Editing an antibody Fv against a DUF5615 protein

The target is a bacterial DUF5615 domain-containing protein: MKIKLYLDEDVPLAFAQALINRGVNVFTTQTVKNDGKSDEEQLNYATKEGRTIFTHNKRDFMILHNECLGKGKEHARIILSDQMPVGILLRRFMKLWFSLNDTAVRNRLEFLSNWR

The starting Fv, with heavy (H:) and light (L:) chains each numbered sequentially: VH: QVQLVESGGGVVRPGRSLRLSCAASGFTFSNYEMNWVRQAPGKGLEWVAYINQDGSFKYYRDSVKGRFTISRDDSKNTLYLQMNSLRTEDTAVYYCARLSEGLLPGGSEEENERVWGLGTTVTVSS VL: DIVMTQSPLSLSVTPGEPASISCRSSQSLGDDDVEAFVDWYLQKPGHSPQLLIYLASNRASGVPDRFSGSGSGTEYTLKISRVEAEDVGVYYCMQSEELPLTFGQGTKLEIK

Computed backbone of the complex, before any changes:
């Protein structure tokens, strides 16, 4: 059972396309018509759909993560990444993809920088 | 034929501006992230700037940050480098370059190709 | 910034003899099992650079099989099994693991 992704609005569409071409199950904010919604709404959507959210908005999603932990509220796994060339994003994510599965999804932050 | 052709170089005094253009042909320009690389006379290669496919992320070497702006116009298949506040140490041949693979995995080896332009010369002297 | 250090900076080679150029990175660019983001370029006199090797070991289209690349971690090597006159120029390694992209200093290859 591989991770299913939900890509935040700030993630390059070229990355989404590359992932889809490699068989990754990807939703984007654009394809589900959630573009423009708040970060909390995006995290709630990912949580409801059993998807891992991928975002470049590290600060706001770290705040949301900490708020959920303080309230004992479950949330989707969050993958945080700096902006970088799409080829590097892809290389690092595919390492994570082959190492993780969806059974370890709740309440966790992952930093893409840990997947060099 | 995959091709990159730079233009807009010239001789200018310090403090002036130039805009370099790079015309792309023979490939789907919008699928590729793009770079500028320069080479001072008798020196090695030095990366200058990067832009991703949709222009949402740009990155610059420290020595040009705040002075140079990379941009692209995919409707014209053209990459640009706006160079402001030019200094003598900016004197170089400037190359437009495709330095990464394409995003569409497939049978075309052209999608894995690195491509360099012919270069355009910028000389900054008083 | 990742520093790429080439060695030697100059080579003089008798035609038909082998040549080897090394490139050392200031930090690891990957494990033995992962193709590192390291390219090798040849810049012939008066020309723009041309790709020889990509992802440390993959020969580019149209590049003769006398060229080979290898390496992992911090050490990368370009080998020419038999140098020919057309191989004259400056060789550069480049890393693209992170921004800024960085090149080695270059290795000038000449025919003895």
């Amino acid at each position: 059972m591989k991770i299913k992704l939900y890509l935040d609005e700030d993630v390059p569409l070229a990355f989404a396309q590359a992932l889809i071409n490699r068989g990754v199950n990807v939703f984007t904010t654009q394809t589900v018509k959630n573009d423009g919604k708040s970060d909390e709404e995006q995290l709630n959507y990912a949580t409801k759909e059993g998807r891992t959210i991928f975002t470049h908005n590290k600060r706001d999603f770290m705040i949301l993560h900490n708020e959920c932990l303080g309230k004992g509220k479950e949330h989707a796994r969050i993958i945080l990444s700096d902006q970088m060339p799409v080829g590097i994003l892809l290389r690092r994510f595919m390492k994570l993809w082959f190492s993780l599965n969806d059974t370890a999804v709740r309440n966790r932050l992952e930093f893409l920088s840990n997947w060099r | 034929q995959v091709q990159l052709v730079e233009s807009g170089g010239g001789v200018v005094r310090p403090g002036r501006s130039l805009r370099l253009s790079c015309a792309a042909s023979g490939f789907t320009f919008s699928n590729y992230e793009m770079n500028w690389v320069r080479q001072a006379p008798g020196k090695g290669l030095e990366w200058v700037a990067y832009i991703n496919q949709d222009g949402s992320f740009k990155y610059y070497r420290d020595s040009v940050k705040g002075r140079f702006t990379i941009s692209r116009d995919d409707s014209k298949n053209t990459l640009y480098l706006q160079m402001n506040s030019l200094r003598t140490e900016d004197t170089a041949v400037y190359y437009c370059a495709r330095l990464s693979e394409g995003l569409l995995p497939g049978g075309s080896e052209e999608e894995n190709e690195r491509v360099w332009g012919l270069g355009t010369t910028v000389t900054v002297s008083s | 910034d990742i520093v790429m250090t080439q060695s030697p900076l100059s080579l003089s080679v008798t035609p038909g003899e082998p040549a080897s150029i090394s490139c050392r990175s200031s930090q690891s660019l990957g494990d033995d099992d992962v193709e590192a983001f390291v390219d090798w370029y040849l810049q012939k006199p008066g020309h723009s650079p041309q790709l020889l090797i990509y992802l440390a070991s993959n020969r580019a289209s149209g590049v003769p099989d006398r060229f080979s690349g290898s390496g992992s971690g911090t050490e990368y090597t370009l080998k020419i099994s038999r140098v020919e006159a057309e191989d004259v120029g400056v060789y550069y390694c480049m890393q693209s693991e992170e921004l800024p992209l960085t090149f080695g200093q270059g290795t000038k290859l000449e025919i003895k």

All structures and binding outcomes here are computed predictions, not measurements.

Variant 1. Modeling suggests that with H:N52A and H:F57Y, both in CDR-H2, the Fv loses much of its affinity. Originally, H:Asn52 grazes target Pro12, while H:Phe57 rests against target Gln83 and Met84. The edits remove an amide and add a hydroxyl, but the variant cannot be placed reliably, and neither edit can be singled out. Both are dropped.

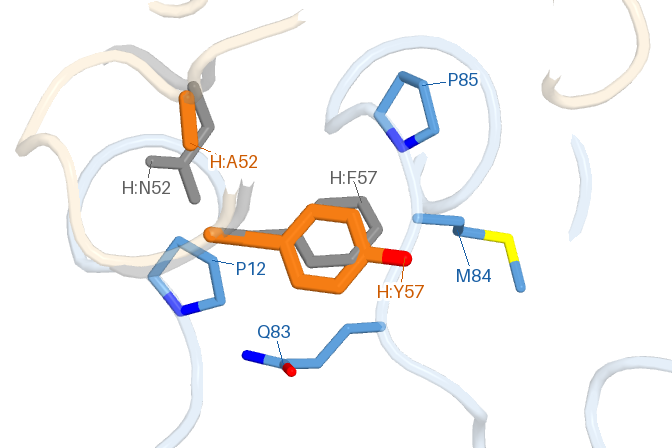
H:N52A and H:F57Y are overlaid on the earlier pose, with old side chains gray, new ones orange, and target Pro12, Gln83, Met84 and Pro85 blue. The close-ups each come from a single predicted structure, whose polar contacts are dashed; a bond that most other predictions lack is treated as absent in the text.

Variant 2. The predicted verdict on L:E97D, in CDR-L3, is improved binding. L:Glu97 forms a salt bridge with target Arg92. Aspartate keeps it, adds a backbone hydrogen bond to that arginine and also pairs with target Arg116. The shorter side chain seems to position the same negative charge better. The edit is carried forward.

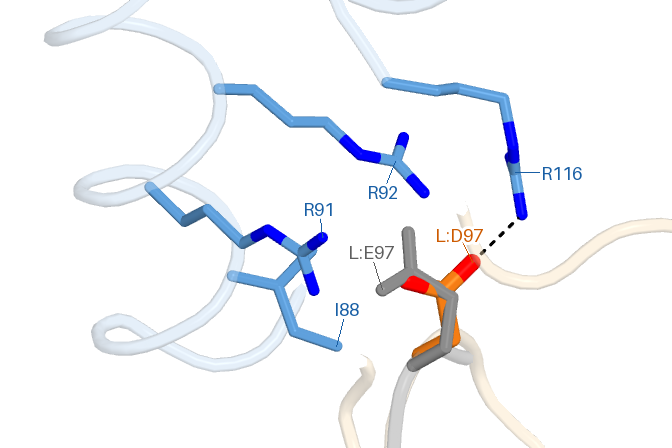
L:E97D is shown with target Arg91, Arg92 and Arg116.

Variant 3. With H:S100L in CDR-H3, the Fv is predicted to bind more tightly than the best design so far. Serine makes no lasting contact, whereas leucine reaches target Pro85, plausibly shielding its nonpolar ring from water. H:Glu33 and H:Tyr50 gain hydrogen bonds to the target backbone, although some contacts lapse, including the salt bridge from L:Asp97 to target Arg92. The edit is kept.

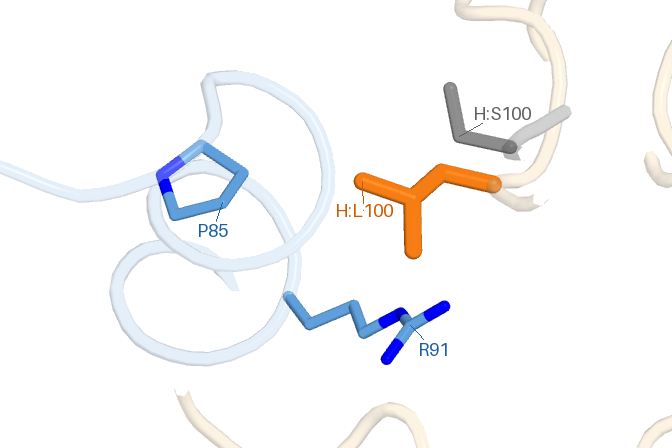
H:S100L is shown with target Pro85 and Arg91.

Variant 4. Relative to the best design so far, H:L103F and H:G107P in CDR-H3 make the modeled interaction stronger. H:Leu103 contacts target Ala18, Arg22 and Val86; the larger phenylalanine lies against Val86, Gly87 and Leu90, a nonpolar helical patch. H:Leu104 now meets target Ala14 and Gln17, and L:Val34 meets target Arg91, while the hydrogen bonds gained in variant 3 disappear. Neither residue at H:107 holds a target contact, though proline might stiffen the loop. This variant alone cannot divide the credit, and both edits are kept.

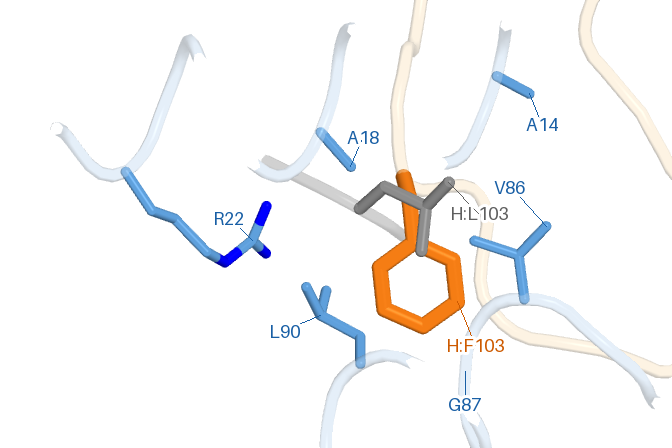
H:L103F is shown with target Ala18, Arg22, Val86, Gly87 and Leu90.

Variant 5. When L:E98W is introduced in CDR-L3, the predicted complex is much weaker. Tryptophan leans against target Arg116, where glutamate forms a salt bridge, and contacts with target Ala14 and Arg91 are lost elsewhere. Aromatic bulk appears to be a poor substitute for charge pairing here. L:Glu98 stays.

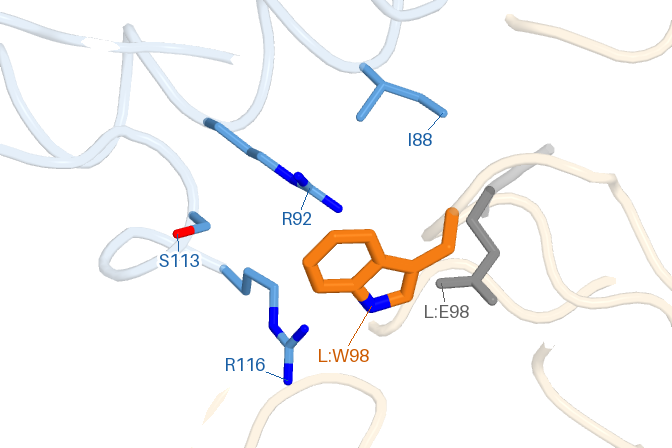
L:E98W is shown with target Arg92, Ser113 and Arg116.

Variant 6. The edits are H:F103Y in CDR-H3 and L:F37R in CDR-L1; predicted binding is greatly diminished. The more polar tyrosine keeps target Leu90 but trades Val86 and Gly87 for Ala18 and Arg22. L:Arg37 touches target Ile88 and Arg91, as phenylalanine does, but brings a positive charge close to that arginine. Repulsion, the shifted ring or both may be responsible. Neither edit is kept.

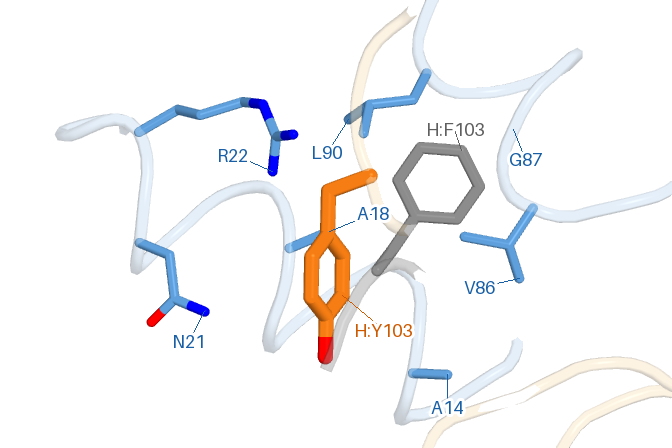
H:F103Y is shown with target Ala18, Arg22, Val86 and Leu90.

Variant 7. Modeling suggests that H:Y50K and H:F57R, both in CDR-H2, cost the Fv a great deal of affinity. H:Tyr50 covers target Pro85, and H:Phe57 covers target Gln83 and Met84. Flexible, positive side chains probably suit this stretch less well than rings, but no dependable bound structure emerges to show how. Both edits are discarded.

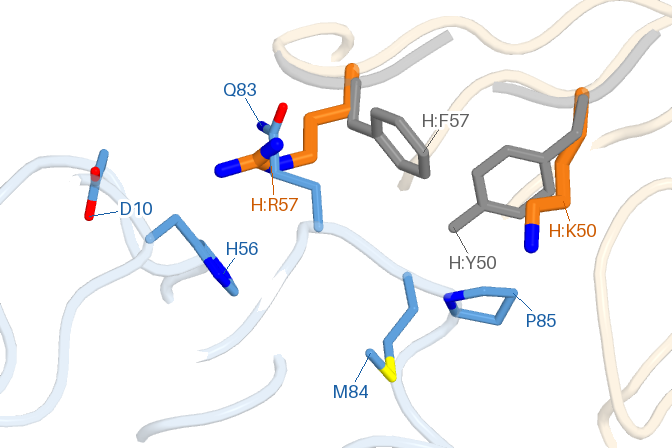
H:Y50K and H:F57R are overlaid on the earlier pose beside target Gln83, Met84 and Pro85.

Variant 8. The computed verdict on H:E33W, in CDR-H1, is sharply reduced binding. H:Glu33 fits against target Pro85 and Val86 and hydrogen bonds to the Val86 backbone. Tryptophan is bulkier and lacks the carboxylate that accepts this bond. Either difference could matter, though the variant's placement is too uncertain to tell. H:Glu33 remains.

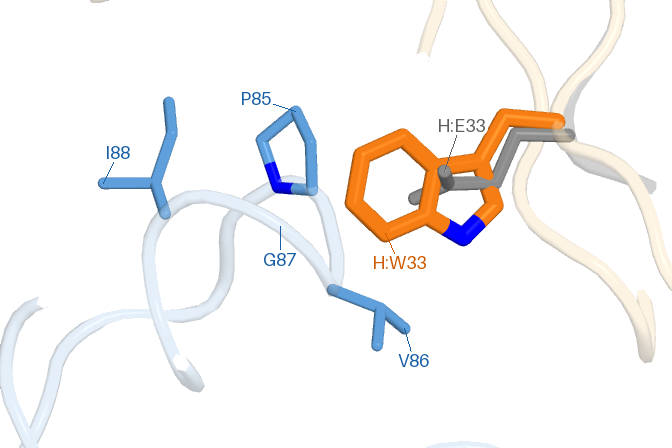
H:E33W is overlaid on the earlier pose beside target Pro85, Val86, Gly87 and Ile88.

Variant 9. Taken alone, H:L100N in CDR-H3 is expected to give far weaker binding than the best design so far. Asparagine, similar to leucine in size but polar, only skims target Pro85. Farther along the loop, H:Phe103 loses target Leu90, and H:Leu104 loses target Ala14 and Gln17. Together with the earlier serine, this suggests that H:100 needs a nonpolar side chain that reaches the proline. Leucine stays.

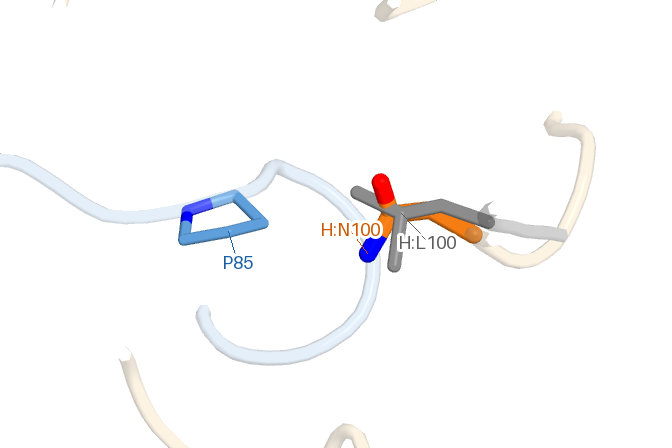
H:L100N is shown with target Pro85.

Variant 10. Relative to the best design so far, H:Q53Y in CDR-H2 makes the predicted interaction much weaker. Glutamine touches target Ala14; tyrosine does too, while also hydrogen bonding to its backbone and reaching target Val86. Those gains do not explain the result. The ring may disturb CDR-H3, where H:Phe103 loses target Gly87 and replaces H:Leu104 on Ala14. The edit is dropped.

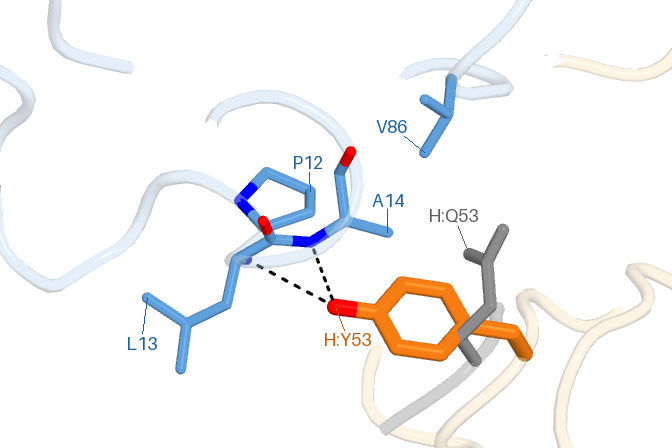
H:Q53Y is shown with target Pro12, Leu13, Ala14 and Val86.

Variant 11. When L:L55I is introduced in CDR-L2, the modeled complex is weaker. Leucine brushes target Arg91, whereas isoleucine, which branches closer to the backbone, makes no persistent contact. H:Leu104 also slips off target Ala14. These small changes do not clearly account for the loss. L:Leu55 is retained.

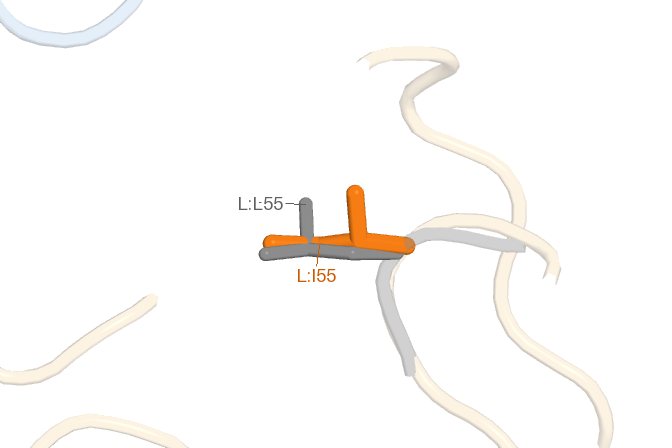
L:L55I is shown with the old binder overlaid on the new pose and no target residue near enough to draw.

Variant 12. The edit is L:D97P in CDR-L3; computed binding is severely diminished. Proline cannot form the salt bridge that aspartate makes with target Arg116, and its ring may distort the loop. Without a trustworthy bound structure, both explanations remain tentative. L:Asp97 stays.

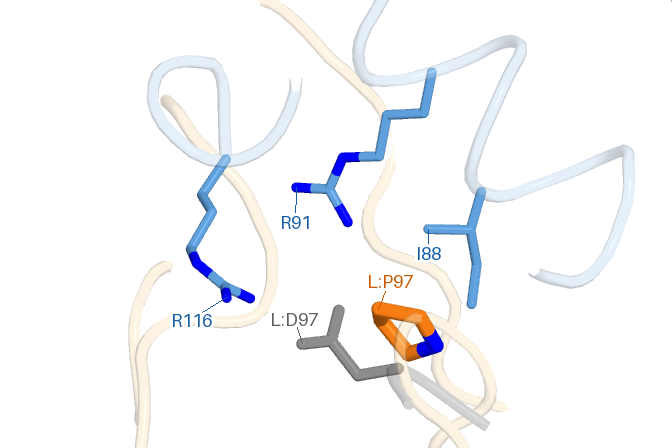
L:D97P is shown with target Ile88, Arg91 and Arg116.

Variant 13. Modeling suggests that with H:F103L, which restores the original CDR-H3 residue, the Fv loses affinity. Leucine leaves target Val86, Gly87 and Leu90 for Ala14 and Ala18, with a backbone hydrogen bond to Arg22. Because H:Pro107 is still present, this isolates a contribution from phenylalanine, probably its fit on the Val86 helix. H:Phe103 is kept.

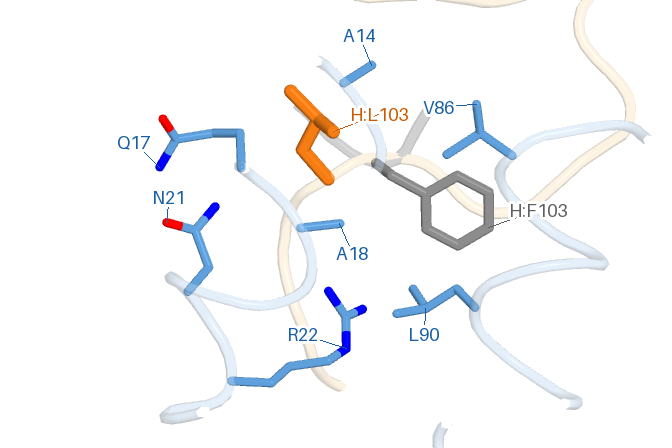
H:F103L is shown with target Ala14, Ala18, Arg22, Val86 and Leu90.

Variant 14. The predicted verdict on L:D97V, in CDR-L3, is greatly reduced binding. Valine makes a backbone hydrogen bond to target Arg92 but forfeits the salt bridge with Arg116. CDR-L1 also loses contacts with target Ile88 and Arg91, and new heavy-chain bonds, including one from H:Glu111 to target Arg22, apparently cannot compensate. As with proline, the missing charge is a likely cause. The edit is discarded.

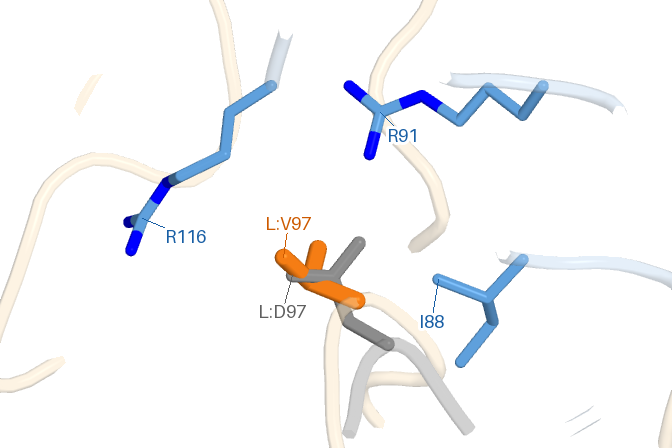
L:D97V is shown with target Ile88, Arg91 and Arg116.

The best design overall is variant 4, which carries L:E97D, H:S100L, H:L103F and H:G107P and is predicted to bind far better than the start: VH: QVQLVESGGGVVRPGRSLRLSCAASGFTFSNYEMNWVRQAPGKGLEWVAYINQDGSFKYYRDSVKGRFTISRDDSKNTLYLQMNSLRTEDTAVYYCARLLEGFLPGPSEEENERVWGLGTTVTVSS VL: DIVMTQSPLSLSVTPGEPASISCRSSQSLGDDDVEAFVDWYLQKPGHSPQLLIYLASNRASGVPDRFSGSGSGTEYTLKISRVEAEDVGVYYCMQSDELPLTFGQGTKLEIK

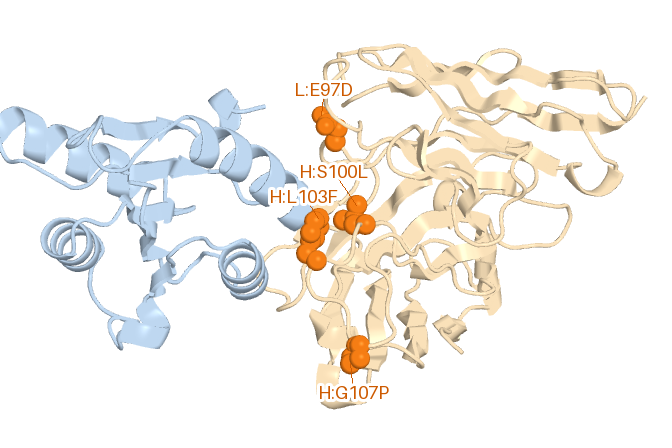
The final complex shows the target in pale blue, the binder in pale orange and the edited side chains as orange spheres.

Against this target, the predictions favor nonpolar cover from Pro85 to Leu90. Leucine at H:100 joins H:Tyr50 and L:Leu99 around target Pro85, while phenylalanine at H:103 covers target Val86, Gly87 and Leu90. Glutamate at H:33 supplies a hydrogen bond to the target backbone. At target Arg116, they favor negative charge, with the short aspartate at L:97 and glutamate at L:98. Glutamine at H:53 and leucine at L:55 fare better than the alternatives tried. The rings at H:50, H:57 and L:37 look worth keeping, but they are tested only in paired edits, as is H:Pro107, whose own contribution is unknown.

The predictions disfavor removing the acids at L:97 or L:98, placing a polar residue at H:100, or putting large aromatics at H:33 or H:53, even where a ring adds contacts. More tentatively, they disfavor replacing interface rings with positive side chains, such as arginine beside target Arg91.